The target is a cyclic nucleotide-binding domain-containing protein from Adonisia turfae, and the sequence used here may be just one domain of it. The site runs along its C-terminal helical stretch and across neighbouring strands and loops. The binder is a 66-residue minibinder with three helices.

Target sequence: METLNLFIHPADFVTVNAGDIIFEQDQVSETLYVLIEGEVVIQRDGENMVTLGPKTILGEMAILENRPHFASAIAKTICQLIPISQERFRFLVEQTPNFAFDMMAMMAERLHQMNIKAIEA

Starting binder: SEEMKEHMEEIARAILEFIEEGMEKGLADADDLEELYSEWSEILDLLNSDELSDEEIEMMYLQLMA

In silico complex, binder last:
């Protein structure tokens, strides 16, 4: 199930340039983002740790757990993002169970892809 | 670290409870929810298995919390 298409509307897109900071490590935020196009580097303690590609969600756990961002998200290329406010995110989770399940599937897929060989060892 | 591993276990358990509730209430396709439950059960089992290096735990945590 893919409810990510619910957020794909041209008027909602925000464009950021390569090198722009989407959010910073330790920042308290009320906004999460859907990465539609481009690549984002996740940086922690000044080190680039992983690059994420399009069709993923960024910053959702900080919102869900009421915590500062664990890492910085920095545009590696020009990116198209959809900002989702905390209030809208809460509404989507409460009123659209498939959105929550699709998010959990994306989270599992991210973990699975990074550690698939480690898991099988 | 142990704190990261424990936090991921808490998250995985909460997700499994949410999926179970969705199955009980028929909130989505039953086969899809059963598959999702299986995926998160495997993640929880891996976290409990002591098979992950500290580096692997840290990378998983970064992926989950980013």
């Amino acid at each position: 199930m893919e409810t990510l298409n619910l957020f794909i509307h041209p008027a909602d897109f925000v464009t950021v340039n390569a090198g722009d900071i989407i959010f910073e490590q330790d920042q308290v935020s009320e906004t999460l983002y859907v990465l539609i196009e481009g690549e984002v580097v996740i940086q922690r303690d000044g080190e680039n740790m992983v690059t994420l590609g399009p069709k993923t969600i960024l910053g959702e756990m900080a919102i869900l757990e009421n915590r500062p961002h664990f890492a910085s998200a920095i545009a590696k290329t020009i990116c198209q993002l959809i900002p989702i406010s905390q209030e809208r995110f809460r509404f989507l989770v409460e009123q659209t169970p498939n959105f929550a399940f699709d998010m959990m599937a994306m989270m599992a897929e991210r973990l699975h892809q990074m550690n698939i060989k480690a898991i099988e060892a | 670290s142990e704190e990261m591993k424990e936090h991921m276990e808490e998250i995985a358990r909460a997700i499994l409870e949410f999926i179970e509730e969705g199955m009980e209430k028929g909130l989505a396709d039953a086969d899809d929810l059963e598959e999702l439950y299986s995926e998160w059960s495997e993640i929880l089992d891996l976290l409990n298995s002591d098979e992950l290096s500290d580096e692997e735990i840290e990378m998983m945590y970064l992926q989950l919390m980013a």

All structures and effects on binding here are computed, so they are presumably sensible estimates, but none has been measured. Each candidate carries one or two swaps in the binder and is compared with the parent, the best design so far.

What happens on changing leucine 33 to glutamate, in the second helix? The candidate scores below the parent. Both side chains lie against the target's Phe101, but glutamate brings a charge to a nonpolar ring. The likely cost is stripping water from a carboxylate that gains no partner in return.

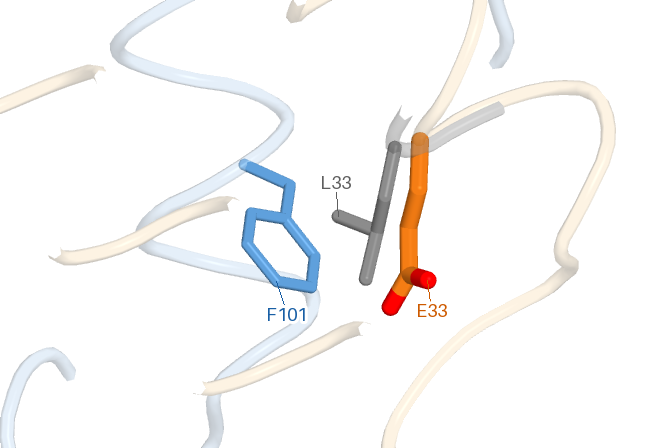
Leucine 33 to glutamate beside target Phe101, with the old side chain gray, the new one orange and target residues blue. In every panel, a dashed line is a polar contact in that particular model; the text goes by what most predictions agree on, which may be fewer bonds.

How does the binder fare with isoleucine 15 to valine, in the first helix, and glutamate 51 to leucine, in a loop? It ranks level with the parent, which stays. Valine is one carbon shorter but still reaches the target's Met104, and position 51 makes no lasting contact with either side chain.

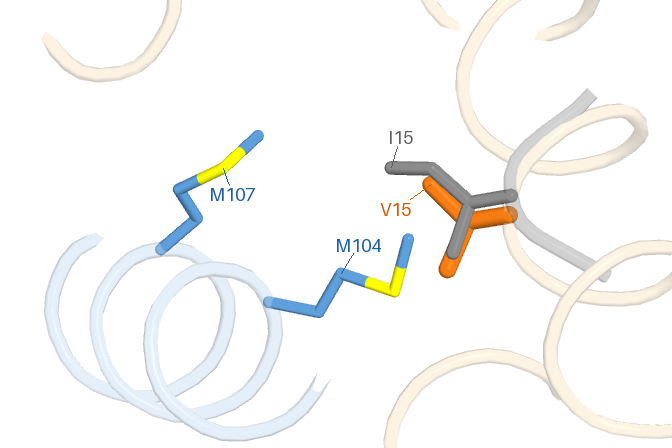
Isoleucine 15 to valine, with target Met104 and Met107.

What about glutamate 51 to methionine alone? Predicted binding is essentially unchanged, and the swap is dropped. Methionine, like glutamate, forms no stable contact with the target, so a greasy side chain seems to have little to offer from this loop position.

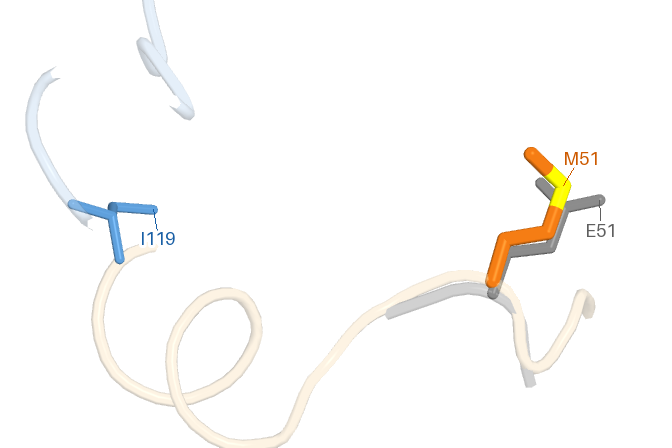
Glutamate 51 to methionine, with target Ile119.

What follows from leucine 36 to isoleucine, in the second helix? The score holds about steady, so leucine remains. Both isomers cover the target's Phe101, Met104 and Ala105. This nonpolar patch apparently accepts either branching pattern.

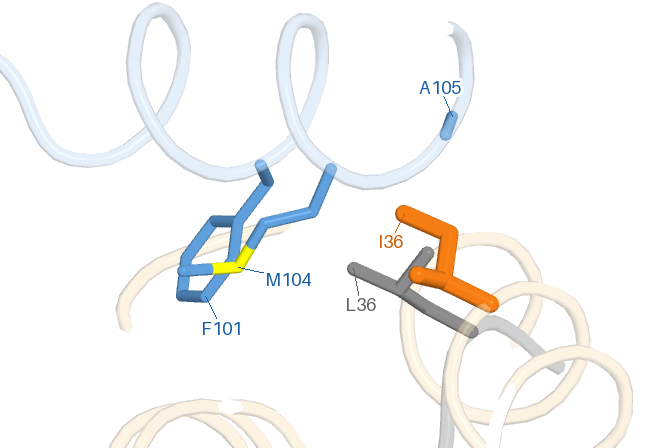
Leucine 36 to isoleucine, with target Phe101, Met104 and Ala105.

How does tyrosine 61 to phenylalanine, in the third helix, compare? It ranks alongside the parent and is not kept. Either ring rests on the target's Phe70, which suggests that the tyrosine hydroxyl adds little.

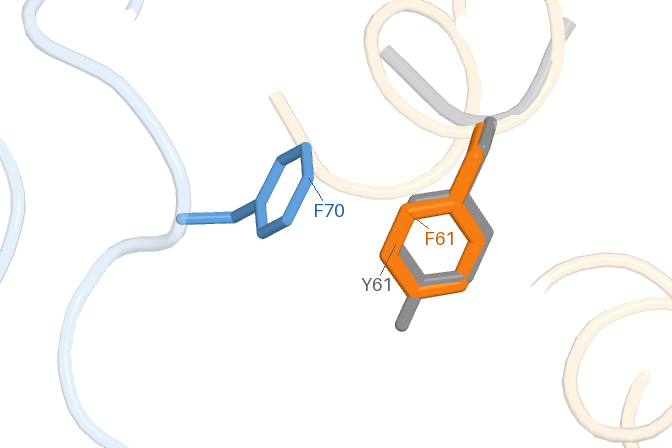
Tyrosine 61 to phenylalanine, with target Phe70.

What comes of tyrosine 61 to methionine together with leucine 64 to lysine? The candidate ranks far worse. In the parent, these third-helix residues meet the target's Phe70 and Leu111 respectively, whereas the candidate cannot be placed on the target with confidence. Losing an aromatic ring or putting a charge against Leu111 could each be responsible.

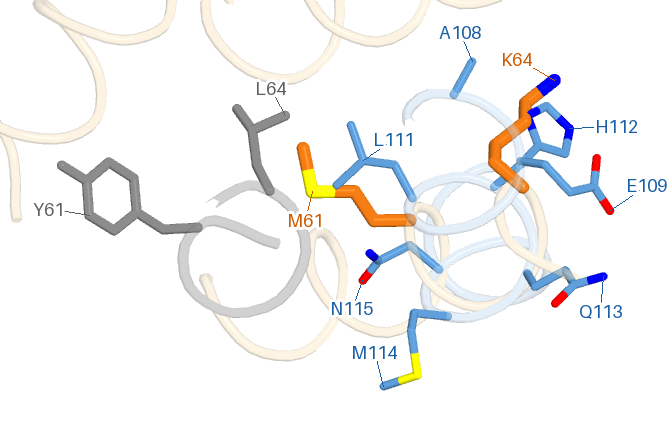
Leucine 64 to lysine and tyrosine 61 to methionine, laid onto the parent's pose, with target residues including Ala108, Leu111 and Met114.

What does glutamine 63 to leucine do, in the same helix? It is expected to enhance affinity, and the candidate becomes the parent. Leucine keeps glutamine's contacts with the target's Val50 and Met114, along with the hydrogen bond from its backbone to Arg110. The gain probably comes from a better chemical match, since a hydrocarbon replaces a polar amide between two nonpolar side chains.

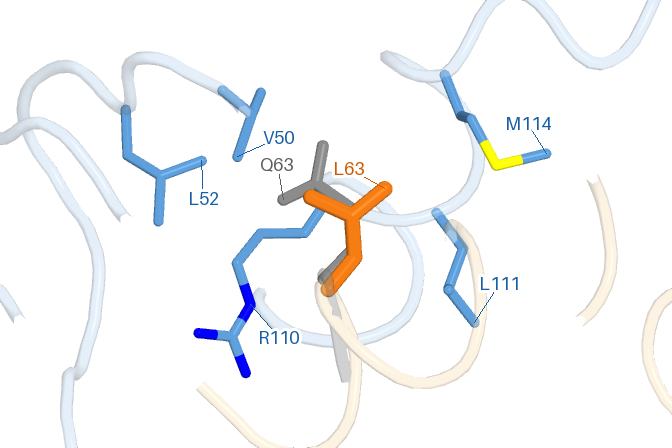
Glutamine 63 to leucine, with target Val50, Leu52, Arg110, Leu111 and Met114.

Where do isoleucine 15 to tyrosine and phenylalanine 18 to tyrosine leave the design? It scores much like the parent, and neither swap is retained. Tyr15 still touches the target's Met104, and Tyr18 keeps Ala100, Phe101 and Met104. This face of the first helix seems to have room for larger rings.

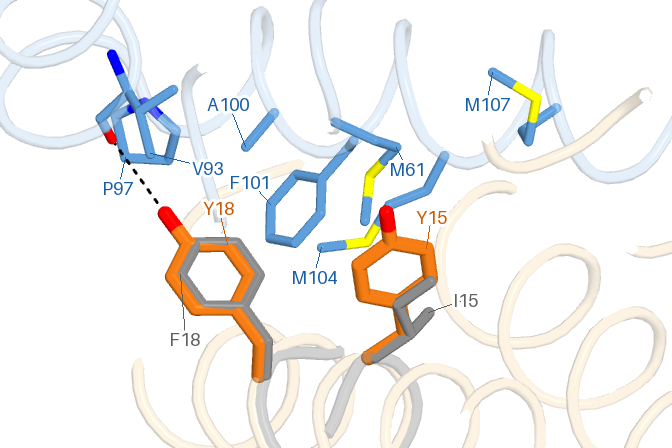
Isoleucine 15 to tyrosine and phenylalanine 18 to tyrosine, with target residues including Ala100, Phe101 and Met104.

What is the effect of isoleucine 15 to glutamate with isoleucine 19 to valine? The result is a poorer predicted binder. Position 15 stays against the target's Met104 but is now charged. Position 19, which only grazed Phe101 and Met104, now sits on Met104. A carboxylate on this greasy surface is the plausible culprit, though the two swaps are not tested apart.

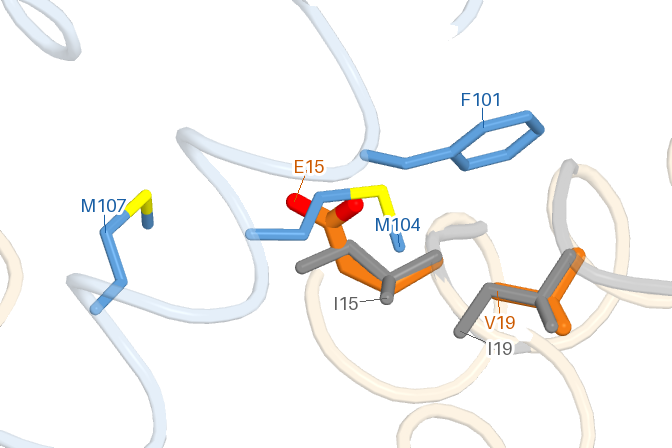
Isoleucine 15 to glutamate and isoleucine 19 to valine, with target Phe101, Met104 and Met107.

How do leucine 63 to isoleucine and methionine 65 to phenylalanine work out? Predicted binding is weaker. Ile63 keeps the target's Met114 and lies against Arg110 and Leu111, but gives up Val50. Phe65 keeps the target's Met61 but loses Phe70. Both replacements are nonpolar, so the trouble is probably shape, at one position or both.

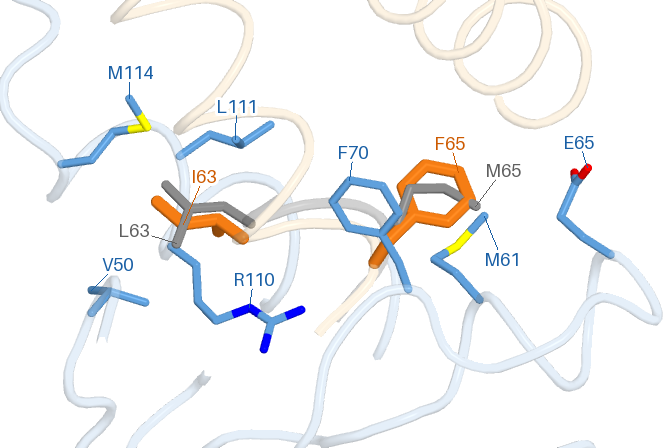
Leucine 63 to isoleucine and methionine 65 to phenylalanine, with target residues including Val50, Met61, Phe70 and Met114.

What happens with glutamate 51 to lysine plus methionine 65 to histidine? This candidate scores above the parent and takes its place. Lys51 hydrogen-bonds to the backbone of the target's Glu120, where glutamate had no regular partner. His65 preserves methionine's contacts with the target's Met61 and Phe70 and adds a hydrogen bond to the target's Glu65. Histidine may suit this mixed surface because its ring can both pack and hydrogen-bond, but either swap could supply the gain.

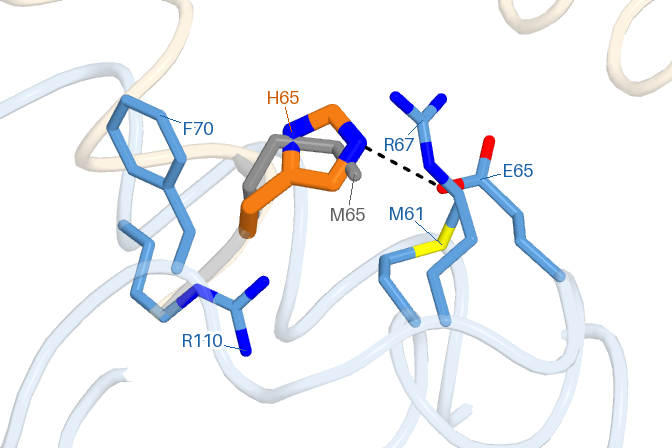
Methionine 65 to histidine, with target Met61, Glu65, Arg67, Phe70 and Arg110.

What about phenylalanine 18 to tyrosine with serine 53 to threonine? The ranking hardly moves, so the parent stands. Tyr18 again covers the same target residues as phenylalanine, namely Ala100, Phe101 and Met104. Loop position 53 has no consistent contact before or after.

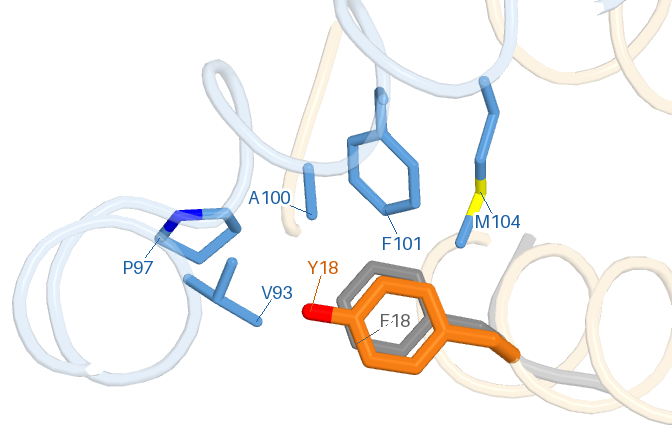
Phenylalanine 18 to tyrosine, with target Val93, Pro97, Ala100, Phe101 and Met104.

How does the design respond to isoleucine 15 to alanine and glutamate 56 to isoleucine? The pair is expected to reduce affinity. Alanine only brushes the target's Met104, while Ile56, in the third helix, keeps Met114 but trades Ile119 for Ala118. The binder also loses Trp40's contact with Leu111, Leu52's with Ile119 and Lys51's hydrogen bond. Thinner packing at position 15 may contribute, but the blame cannot be divided.

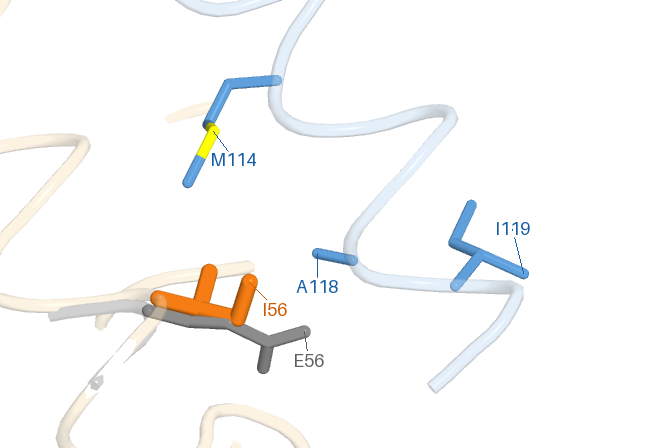
Glutamate 56 to isoleucine, with target Met114, Ala118 and Ile119.

What if isoleucine 15 to alanine comes with histidine 65 to methionine? The candidate ranks worse than the parent. Ala15 again scarcely reaches the target's Met104, and methionine keeps the target's Met61 and Phe70 but lacks the hydrogen bond to its Glu65. The binder's Trp40 and Lys51 lose the same contacts as in the previous candidate. That repetition casts suspicion on alanine, although removing histidine may matter too.

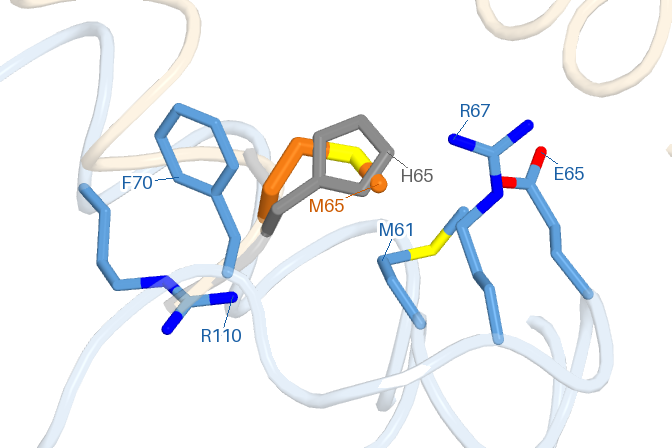
Histidine 65 to methionine, with target Met61, Glu65, Arg67, Phe70 and Arg110.

What results from leucine 33 to phenylalanine and methionine 59 to lysine? The score falls below the parent's. Position 33 still meets the target's Phe101, and position 59, in the third helix, still meets Met114, so the contacts do not explain the drop. Extra bulk at the first site or a charge at the second might be unwelcome.

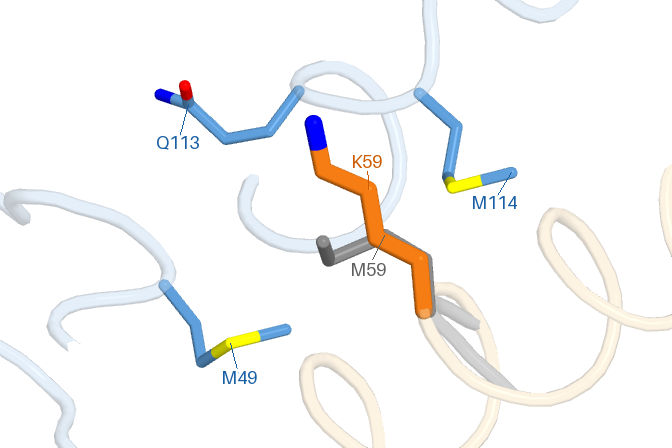
Methionine 59 to lysine, with target Met49, Gln113 and Met114.

How do methionine 4 to alanine and alanine 66 to tryptophan, at opposite ends of the chain, turn out? The candidate is a far poorer predicted binder. Position 4 loses the target's Phe70. Tryptophan keeps Ile42 and Arg110, reaches Val50, Leu52 and Leu58, and hydrogen-bonds to the backbone of Ile57, while its own backbone bonds to His69. However, alanine's backbone bond with the target's Gly59 disappears, as do contacts from the binder's Lys51, Leu52 and Glu56. The large ring may push the third helix out of place despite its new contacts, though the swap at position 4 could share the cost.

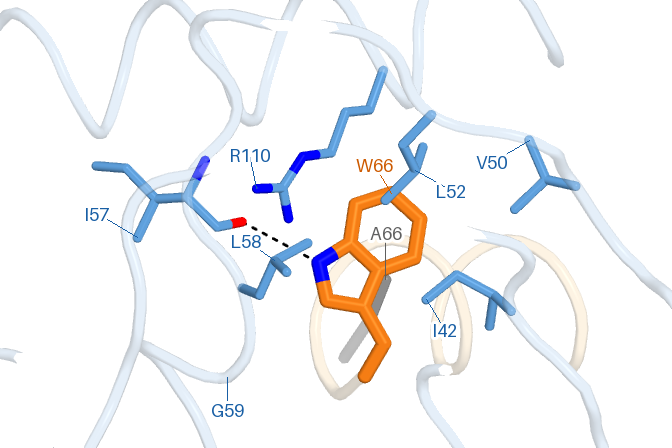
Alanine 66 to tryptophan, with target Ile42, Val50, Leu52, Ile57, Leu58, Gly59 and Arg110.

What does phenylalanine 18 to leucine do? Predicted binding stays about the same, and phenylalanine is kept. Leucine holds the target's Met104 but lets go of Ala100 and Phe101, so the ring appears dispensable. The hydrogen bond from the binder's Lys51 also vanishes, hinting that it contributes little on its own.

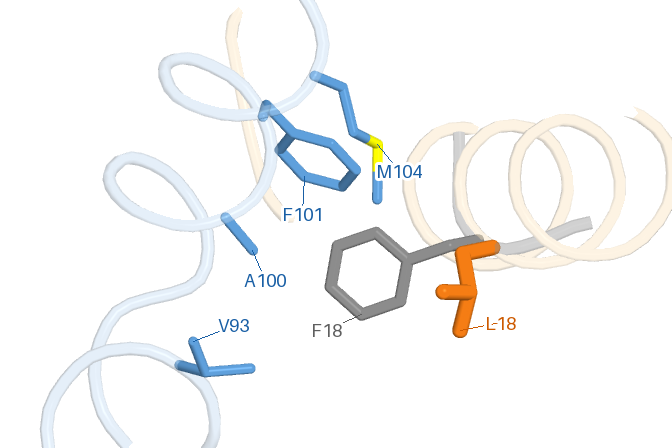
Phenylalanine 18 to leucine, with target Val93, Ala100, Phe101 and Met104.

How does methionine 60 to leucine, in the third helix, compare? It scores on a par with the parent and is set aside. Both side chains lie on the target's Met114, which seems to accept either nonpolar partner of this size.

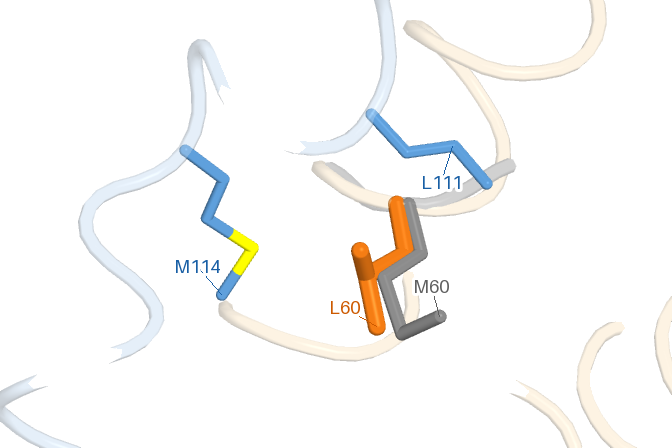
Methionine 60 to leucine, with target Leu111 and Met114.

The best design overall carries glutamine 63 to leucine, glutamate 51 to lysine and methionine 65 to histidine. It ranks far better than the start, and its interface is predicted with confidence.

Final binder: SEEMKEHMEEIARAILEFIEEGMEKGLADADDLEELYSEWSEILDLLNSDKLSDEEIEMMYLLLHA

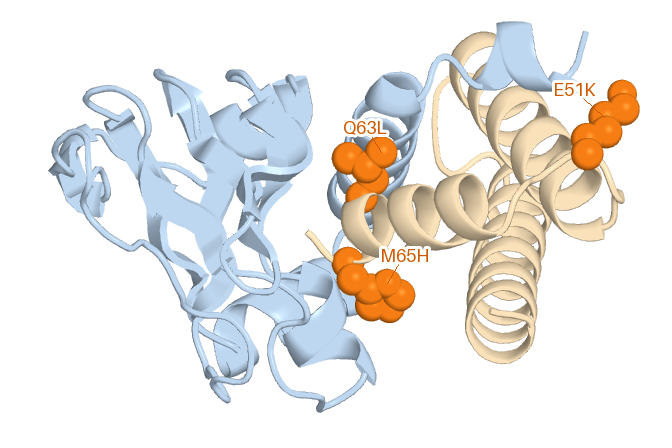
The final complex, with the target pale blue, the binder pale orange and side chains that differ from the start as orange spheres.

The predictions favor nonpolar cover over the target's Phe101 and Met104, supplied by binder positions 15, 18, 33 and 36, with Trp40 and Ile43 continuing it to Ala108 and Leu111. Shape is flexible here: valine or tyrosine fits at 15, tyrosine or leucine at 18, and isoleucine at 36. Glutamate at 33 is disfavored, as are the combinations with glutamate or alanine at 15.

At the binder's C-terminal end, the clearest predicted preference is leucine at 63, against the target's Val50 and Met114. The best design also has an aromatic ring at 61 on Phe70, nonpolar residues at 59, 60 and 64, and a small residue at 66 whose backbone pairs with the target's Gly59. Histidine at 65 and lysine at 51 are favored together, each reaching a hydrogen-bond partner on the target. The paired swaps suggest avoiding charge at 59 or 64 and bulk at 66, even when that bulk makes more contacts.